A patch of protein surface made mostly of loops, with hydrophobic side chains lying beside acidic ones, poses a double problem: a binder has to cover the greasy groups while leaving the charged ones with water or a polar partner. Here that patch belongs to a lipocalin-like domain-containing protein from Cytophagales, and the binder is a nanobody.

Target sequence: MKKLNTFFAGLMLLLLSLQVNAQTKKGVDYFEGKWKIAIPGTPLGDLKRLIILEKKDNGLSGVVKDDATGKEIAKISKVEVKDNEITIYYNANDVDAVLLLTRKDDEHVAGNLLEAYTVEGIRVKE

Starting nanobody: QVQLVESGGGLVQVGGSLRLSCVVSGSISNILIIGWYRQAPGKRREMVADIASSGGTAYAGSVKGRFTISRDNAKKTSYLQMNNVKPEDTGVYYCRLIARDSYWGQGTQVTVSS

A model of the two together, with the target as the first chain:
């Protein structure tokens, strides 16, 4: 004899609806927020940056800061957004920098600066 | 107009030495980094060595202890001293400078023969 408790049936339907409504963040929704970026082994030393990305006009904008001091290094000129990758353009110390970040998992990114220096990054939780 | 001219490439025997030069000409200031990259057939271009205006350097792990980069800021020139060369050092070597924009030279071939 099958007994279906109304409470367990309701919970099962809620879990199914949560599973159906679960969405993997991508693009703007994934990359929005704050990221600690490490750029080791450059001729200028090991660099650490805080990247702050905010939604703007269906894309992203933001700033680049020195992670240790919090000093603003540059305002971001442009962000090109793909589902699992962004390209961040900014000018710092009269150099037009190009920073590529690729999604690794929900909290990690990897990529490069100027097609040369390896970059690793981790999401800052609020 | 900015031009980068590499020189010093050629044929070198395994274990030998070669010195590459990159001369930057034209109206450019604030050259932050001058570097050397290489591309072997069928491979992506890789950084070999970089030197900043301050004198700081970075090297690929495969060349540390064998290659030395230097620069002369007054002459806008970078040098790559390649010692104890190996077959895997064969490729086209490109000078790159990082200023406001990035600029690339035309490349110079280095061929390491046994």
């Amino acid at each position: 004899m099958k007994k279906l408790n109304t409470f367990f049936a309701g919970l099962m339907l809620l879990l199914l609806s949560l599973q159906v409504n679960a969405q993997t963040k991508k693009g703007v929704d994934y990359f929005e927020g704050k990221w600690k970026i490490a750029i080791p082994g450059t001729p200028l030393g090991d660099l650490k940056r805080l990247i702050i990305l905010e939604k703007k006009d269906n894309g992203l904008s933001g700033v680049v800061k020195d992670d240790a001091t919090g000093k603003e290094i540059a305002k971001i000129s442009k962000v090109e957004v793909k589902d699992n990758e962004i390209t961040i353009y900014y000018n710092a110390n009269d150099v037009d920098a190009v920073l590529l970040l690729t999604r690794k998992d929900d909290e990690h990114v990897a990529g490069n600066l100027l097609e040369a220096y390896t970059v690793e990054g981790i999401r800052v939780k609020e | 107009q900015v031009q980068l001219v590499e020189s010093g490439g050629g044929l070198v025997q395994v274990g030998g030495s070669l010195r590459l030069s990159c001369v930057v000409s034209g109206s450019i200031s604030n050259i932050l980094i001058i570097g050397w990259y290489r591309q072997a057939p069928g491979k992506r271009r890789e950084m070999v060595a970089d030197i900043a205006s301050s004198g700081g350097t970075a090297y690929a792990g495969s060349v540390k202890g064998r290659f030395t980069i230097s620069r002369d800021n007054a002459k806008k020139t970078s040098y790559l001293q390649m010692n104890n060369v190996k077959p895997e050092d064969t490729g086209v070597y490109y000078c790159r400078l990082i200023a406001r924009d990035s600029y690339w030279g035309q490349g110079t071939q280095v061929t390491v023969s046994s």

All structures and outcomes below are computed rather than measured, and real binding may differ. Numbering runs sequentially along each chain, with no antibody scheme, and residues are the binder's unless marked as the target's.

The first step combines A52R and T57N in CDR2 with I98P and A99D in CDR3. Ala52 rests on target Pro43 and Ile98 on target Leu114, while Thr57 grazes target Thr42 and Pro43, and Ala99 grazes target Asp94, Val95 and Asp96. The variant is predicted to underperform the starting design by a wide margin. It finds no reliable placement on the target. Crowding by arginine, a backbone constrained by proline and repulsion between acids are all possible causes.

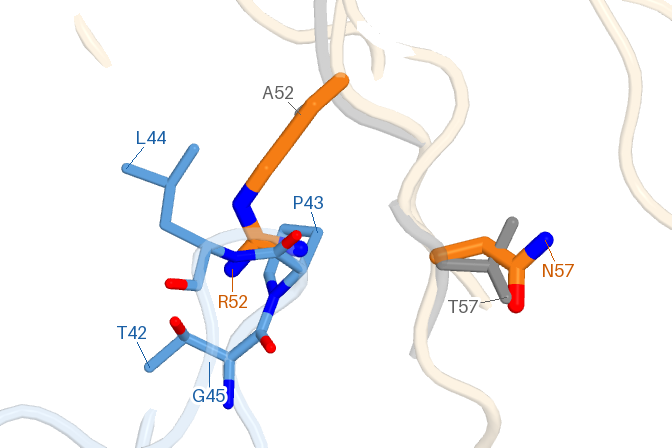
A52R and T57N are laid onto the earlier pose by target Thr42, Pro43, Leu44 and Gly45, with old side chains gray, new ones orange and target residues blue. Throughout, dashed lines are the polar contacts of just the one model drawn; only those that persist from model to model count as bonds in the text.

Next, I28V shortens a CDR1 residue that has no lasting contact with the target. With this edit, predicted binding holds about steady. Valine makes no lasting contact either, which probably explains the indifference, and the starting design stays.

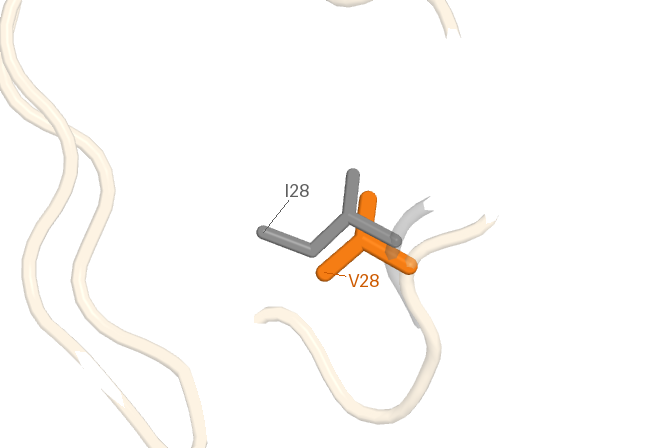
I28V is shown, with no target residue near enough to draw.

I51P replaces a CDR2 residue that only brushes target Pro43. The modelled interface is plausibly far less stable, and the binder's position becomes uncertain. Proline removes a backbone NH and restricts the chain, so it may displace the neighbours Asp50 and Ala52, which both lie against target Pro43.

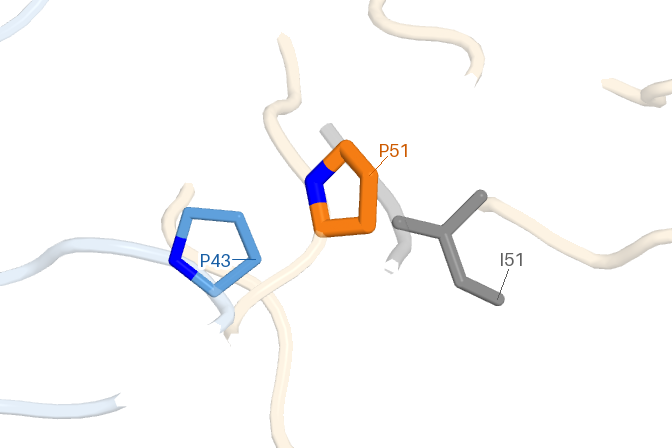
I51P is laid onto the earlier pose beside target Pro43.

R100N changes a CDR3 arginine that holds target Asp96 through a salt bridge and a hydrogen bond between backbones. After the edit, predicted affinity is lower. No dependable pose emerges, but a short, neutral asparagine cannot form that salt bridge, a likely reason for the loss.

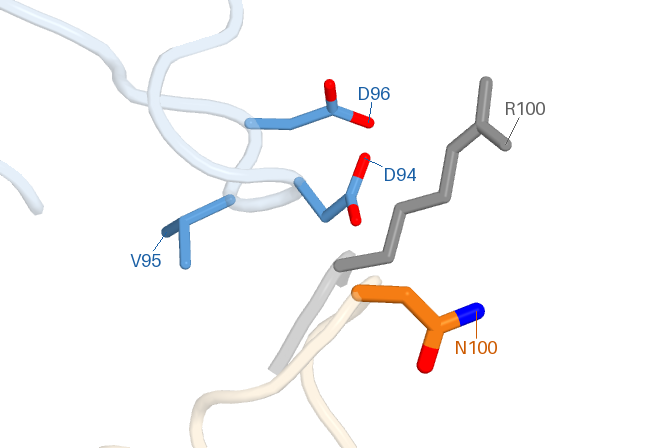
R100N is shown with target Asp94, Val95 and Asp96.

L32K, I33G, A52I and G56N come together. Leu32 lies against target Val95, while Ile33 and Ala52 press on target Pro43 and Gly56 skims it. The set makes predicted binding weaker and leaves the pose unresolved. Removing one side chain and enlarging two around that proline may spoil the fit, though no single edit can be blamed.

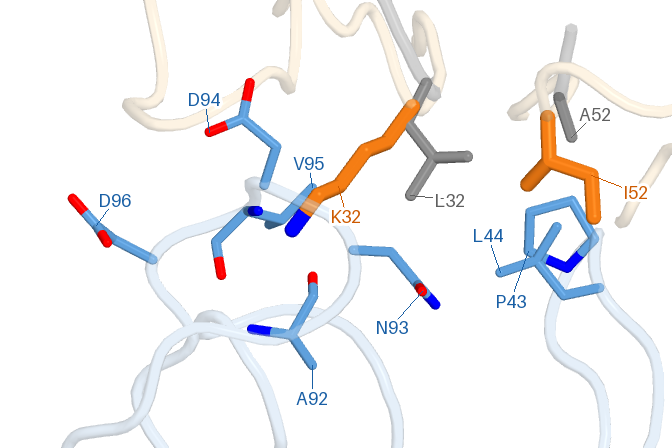
A52I and L32K are laid onto the earlier pose near target Pro43, Leu44 and Ala92 through Asp96.

Another step joins I28V, L32K, S54N and A99M. Ile28 and Ser54 have no regular partner, Leu32 covers target Val95, and Ala99 grazes target Asp94 through Asp96. This binder is predicted to outperform the starting design, and it becomes the best design so far, with all four edits carried forward.

Lys32 still covers target Val95, Asn54 now brushes target Pro43 and Leu44, and Met99 keeps alanine's light contacts. Lysine's hydrocarbon stem can stand in for leucine while its charged tip may suit the acidic surroundings. The credit cannot be divided, however: I28V alone changes little, and L32K also appears in the preceding, poorer set.

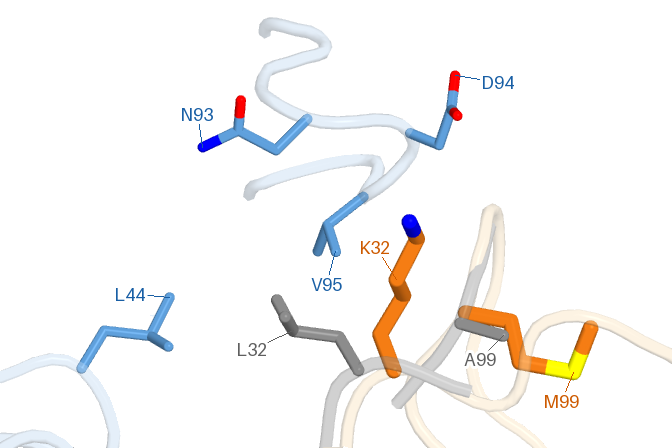
L32K and A99M are shown with target Leu44, Asn93, Asp94 and Val95.

A58Y and R96T alter two parts of the interface. Ala58 sits against target Thr42 and Pro43, and Arg96 donates a hydrogen bond to the backbone of target Leu114. With the pair, predicted binding weakens sharply, and no trustworthy placement remains. Tyrosine may be too large for alanine's space, threonine may be too short to reach the target backbone, or both.

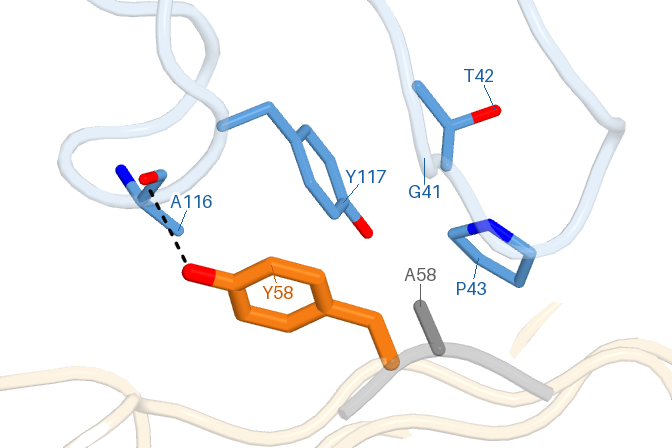
A58Y is shown with target Gly41, Thr42, Pro43, Ala116 and Tyr117.

G56R and T57L change adjacent CDR2 residues that lightly touch target Pro43, with Thr57 also skimming target Thr42. The computed interface is plausibly much less stable. Without a settled pose the cause is uncertain, but glycine permits backbone angles that other residues resist, and this loop may need them.

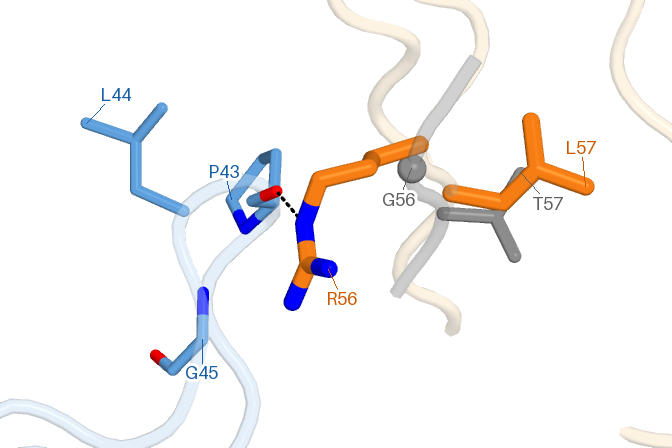
G56R and T57L are shown with target Pro43, Leu44 and Gly45.

D101K reverses a charge in CDR3. Asp101 has no persistent contact in the best design so far, although in the starting design it lies near the equally negative target Asp96. After the edit, predicted affinity is higher, and Lys101 is kept. The lysine lightly touches target Asp96, and Ile98 gains packing against target Val95. Exchanging repulsion for attraction is the likely benefit, since charges interact even without close contact.

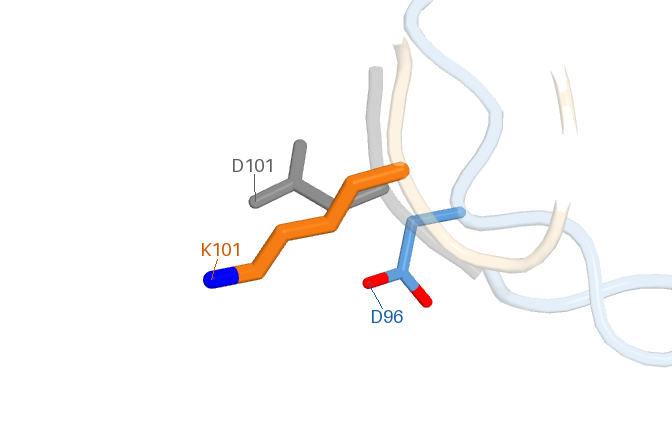
D101K is shown beside target Asp96.

G56L puts a side chain on the glycine that skims target Pro43. It makes predicted binding much weaker. Leu56 does settle against that proline, and Asn30 gains a hydrogen bond to target Asp94, but Ala52 loses its own hold on the proline. The larger residue probably shifts the loop, so that new contacts come at the expense of a better overall fit.

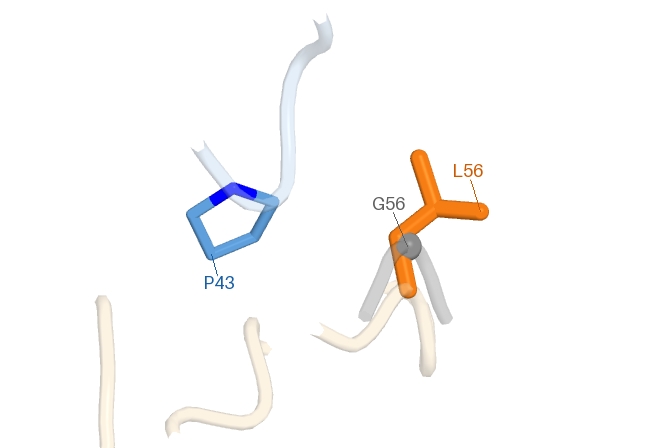
G56L is shown beside target Pro43.

D50E lengthens an aspartate that nestles against target Pro43 and Tyr117 and hydrogen-bonds to the tyrosine. The binder is predicted to underperform the best design so far. Glu50 preserves both interactions with the tyrosine but no longer packs against the proline. The charge is unchanged, so the extra methylene probably upsets the geometry.

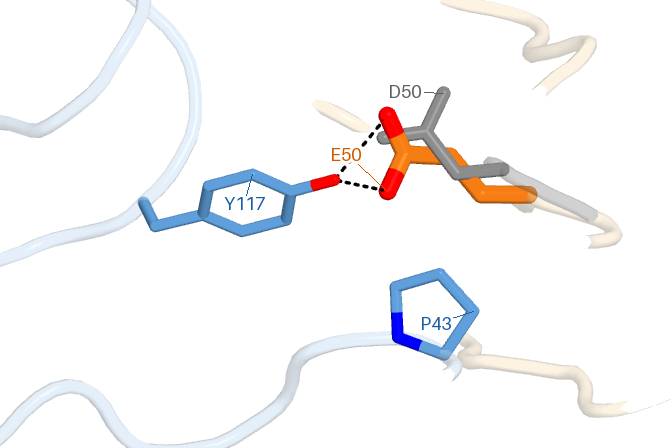
D50E is shown with target Pro43 and Tyr117.

The next step makes G56Y, R96K, I98L and M99V. Gly56 skims target Pro43, Arg96 bonds to and leans on target Leu114, Ile98 covers target Val95, and Met99 brushes target Asp94 and Val95. With these edits, modelled binding weakens greatly and the pose is undefined. Losing Gly56 fits the earlier results at that position, although the three CDR3 edits may contribute.

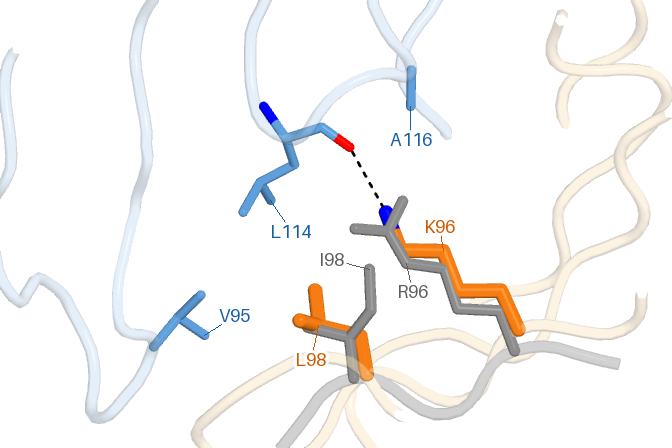
R96K and I98L are shown with target Val95, Leu114 and Ala116.

R96H changes only the arginine that packs against target Leu114 and bonds to its backbone. The predicted interface is plausibly as stable as before, and the edit is not kept. His96 merely grazes target Leu114 and Ala116, and Asp50 loses its packing against target Tyr117. Meanwhile Ile98 gains target Leu114 and Tyr117, and Ala52 gains target Leu44. This new packing may offset the missing hydrogen bond.

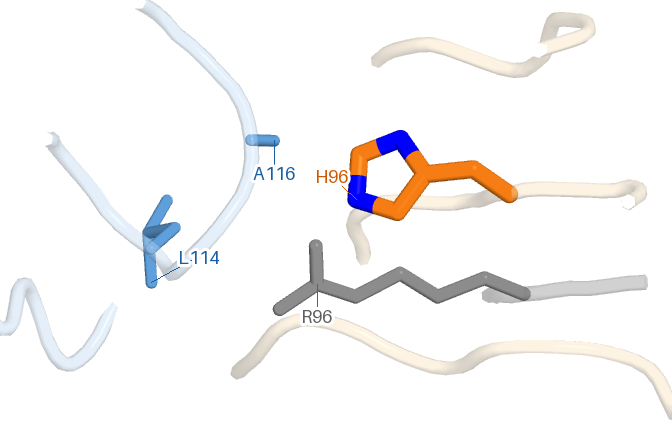
R96H is shown with target Leu114 and Ala116.

T57L is now paired with M99A, which restores the original alanine. Thr57 lightly touches target Thr42 and Pro43, as Met99 does target Asp94 and Val95. After these edits, expected affinity is higher, and both are carried forward. The new residues make the same faint contacts and Ile98 loses its packing against target Val95, so the contacts do not explain the gain. Leucine's acceptance here does suggest that G56R is the trouble in the earlier pair.

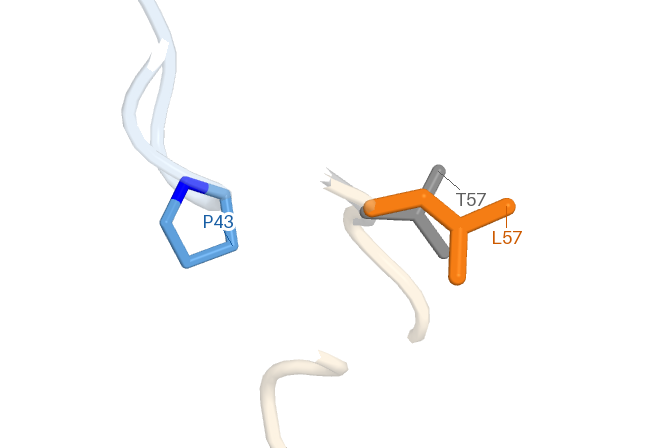
T57L is shown beside target Pro43.

D50P, A52V, G56V and L57I all fall in CDR2. Asp50 engages target Pro43 and Tyr117, Ala52 rests on that proline, and Gly56 and Leu57 brush the same target loop. The edits make predicted binding far weaker. Of the four new residues, only Val52 keeps a steady contact, with target Pro43. Ile33, Tyr37 and Ala58 lose their packing against target Pro43, Ala116 and Thr42 respectively, while Arg45 gains a salt bridge to target Glu115. Such scattered changes suggest that the whole binder has shifted.

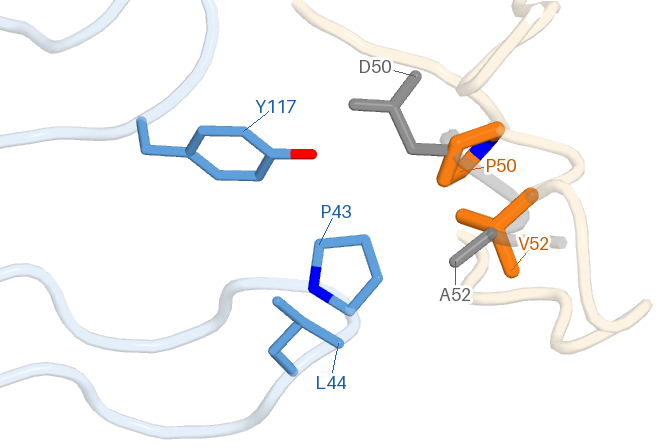
A52V and D50P are shown with target Pro43, Leu44 and Tyr117.

A99K and R100Q move a positive charge one place along CDR3. Ala99 grazes target Asp94 and Val95, while Arg100 holds target Asp96 by packing, a backbone hydrogen bond and a salt bridge. The binder is predicted to fall far below the best design so far.

Gln100 keeps the packing and backbone bond, but an ordinary hydrogen bond replaces the salt bridge, and Lys99 still only grazes the target. Lys101 also loses a salt bridge to target Asp96, Lys32 a hydrogen bond to the backbone of target Asn93, and Asp50 its packing against target Tyr117. As net charge is preserved, the placement of the charge seems to matter.

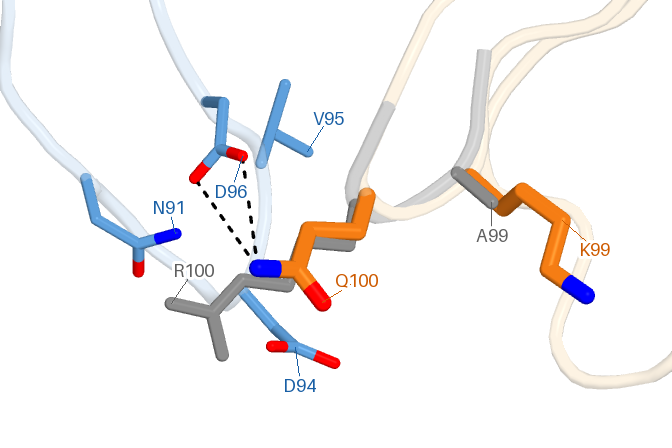
R100Q and A99K are shown with target Asn91, Asp94, Val95 and Asp96.

The best design overall carries I28V, L32K, S54N, T57L and D101K. It is predicted to bind far better than the starting nanobody, and its interface is modelled with confidence.

Final sequence: QVQLVESGGGLVQVGGSLRLSCVVSGSVSNIKIIGWYRQAPGKRREMVADIASNGGLAYAGSVKGRFTISRDNAKKTSYLQMNNVKPEDTGVYYCRLIARKSYWGQGTQVTVSS

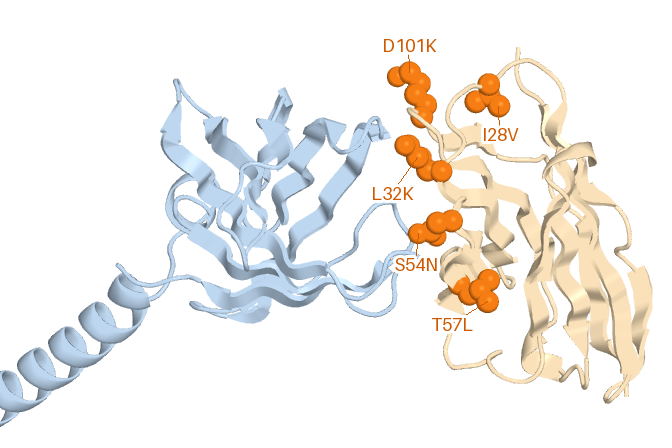
The final complex shows the target in pale blue and the binder in pale orange, with side chains that differ from the start as orange spheres.

The predictions favor a binder that fits closely around target Pro43, using hydrophobic Ile33, small Ala52 and Ala58, and a short Asp50 that also hydrogen-bonds to target Tyr117. Framework Tyr37 and Met47 cover target Ala116, and Arg96 engages target Leu114, though histidine serves about as well at that position. Along the acidic stretch, they favor long, positive side chains: Arg100 and Lys101 form salt bridges with target Asp96, and Lys32 covers target Val95 while bonding to the backbone of target Asn93. Polar Asn30 adds a hydrogen bond to target Asp94.

The predictions argue against replacing Gly56, putting proline at binder position 51, lengthening Asp50, neutralizing Arg100 or keeping an acid at binder position 101. Extra bulk at Ala52 or Ala58 also looks unfavorable, although that evidence comes only from combined edits.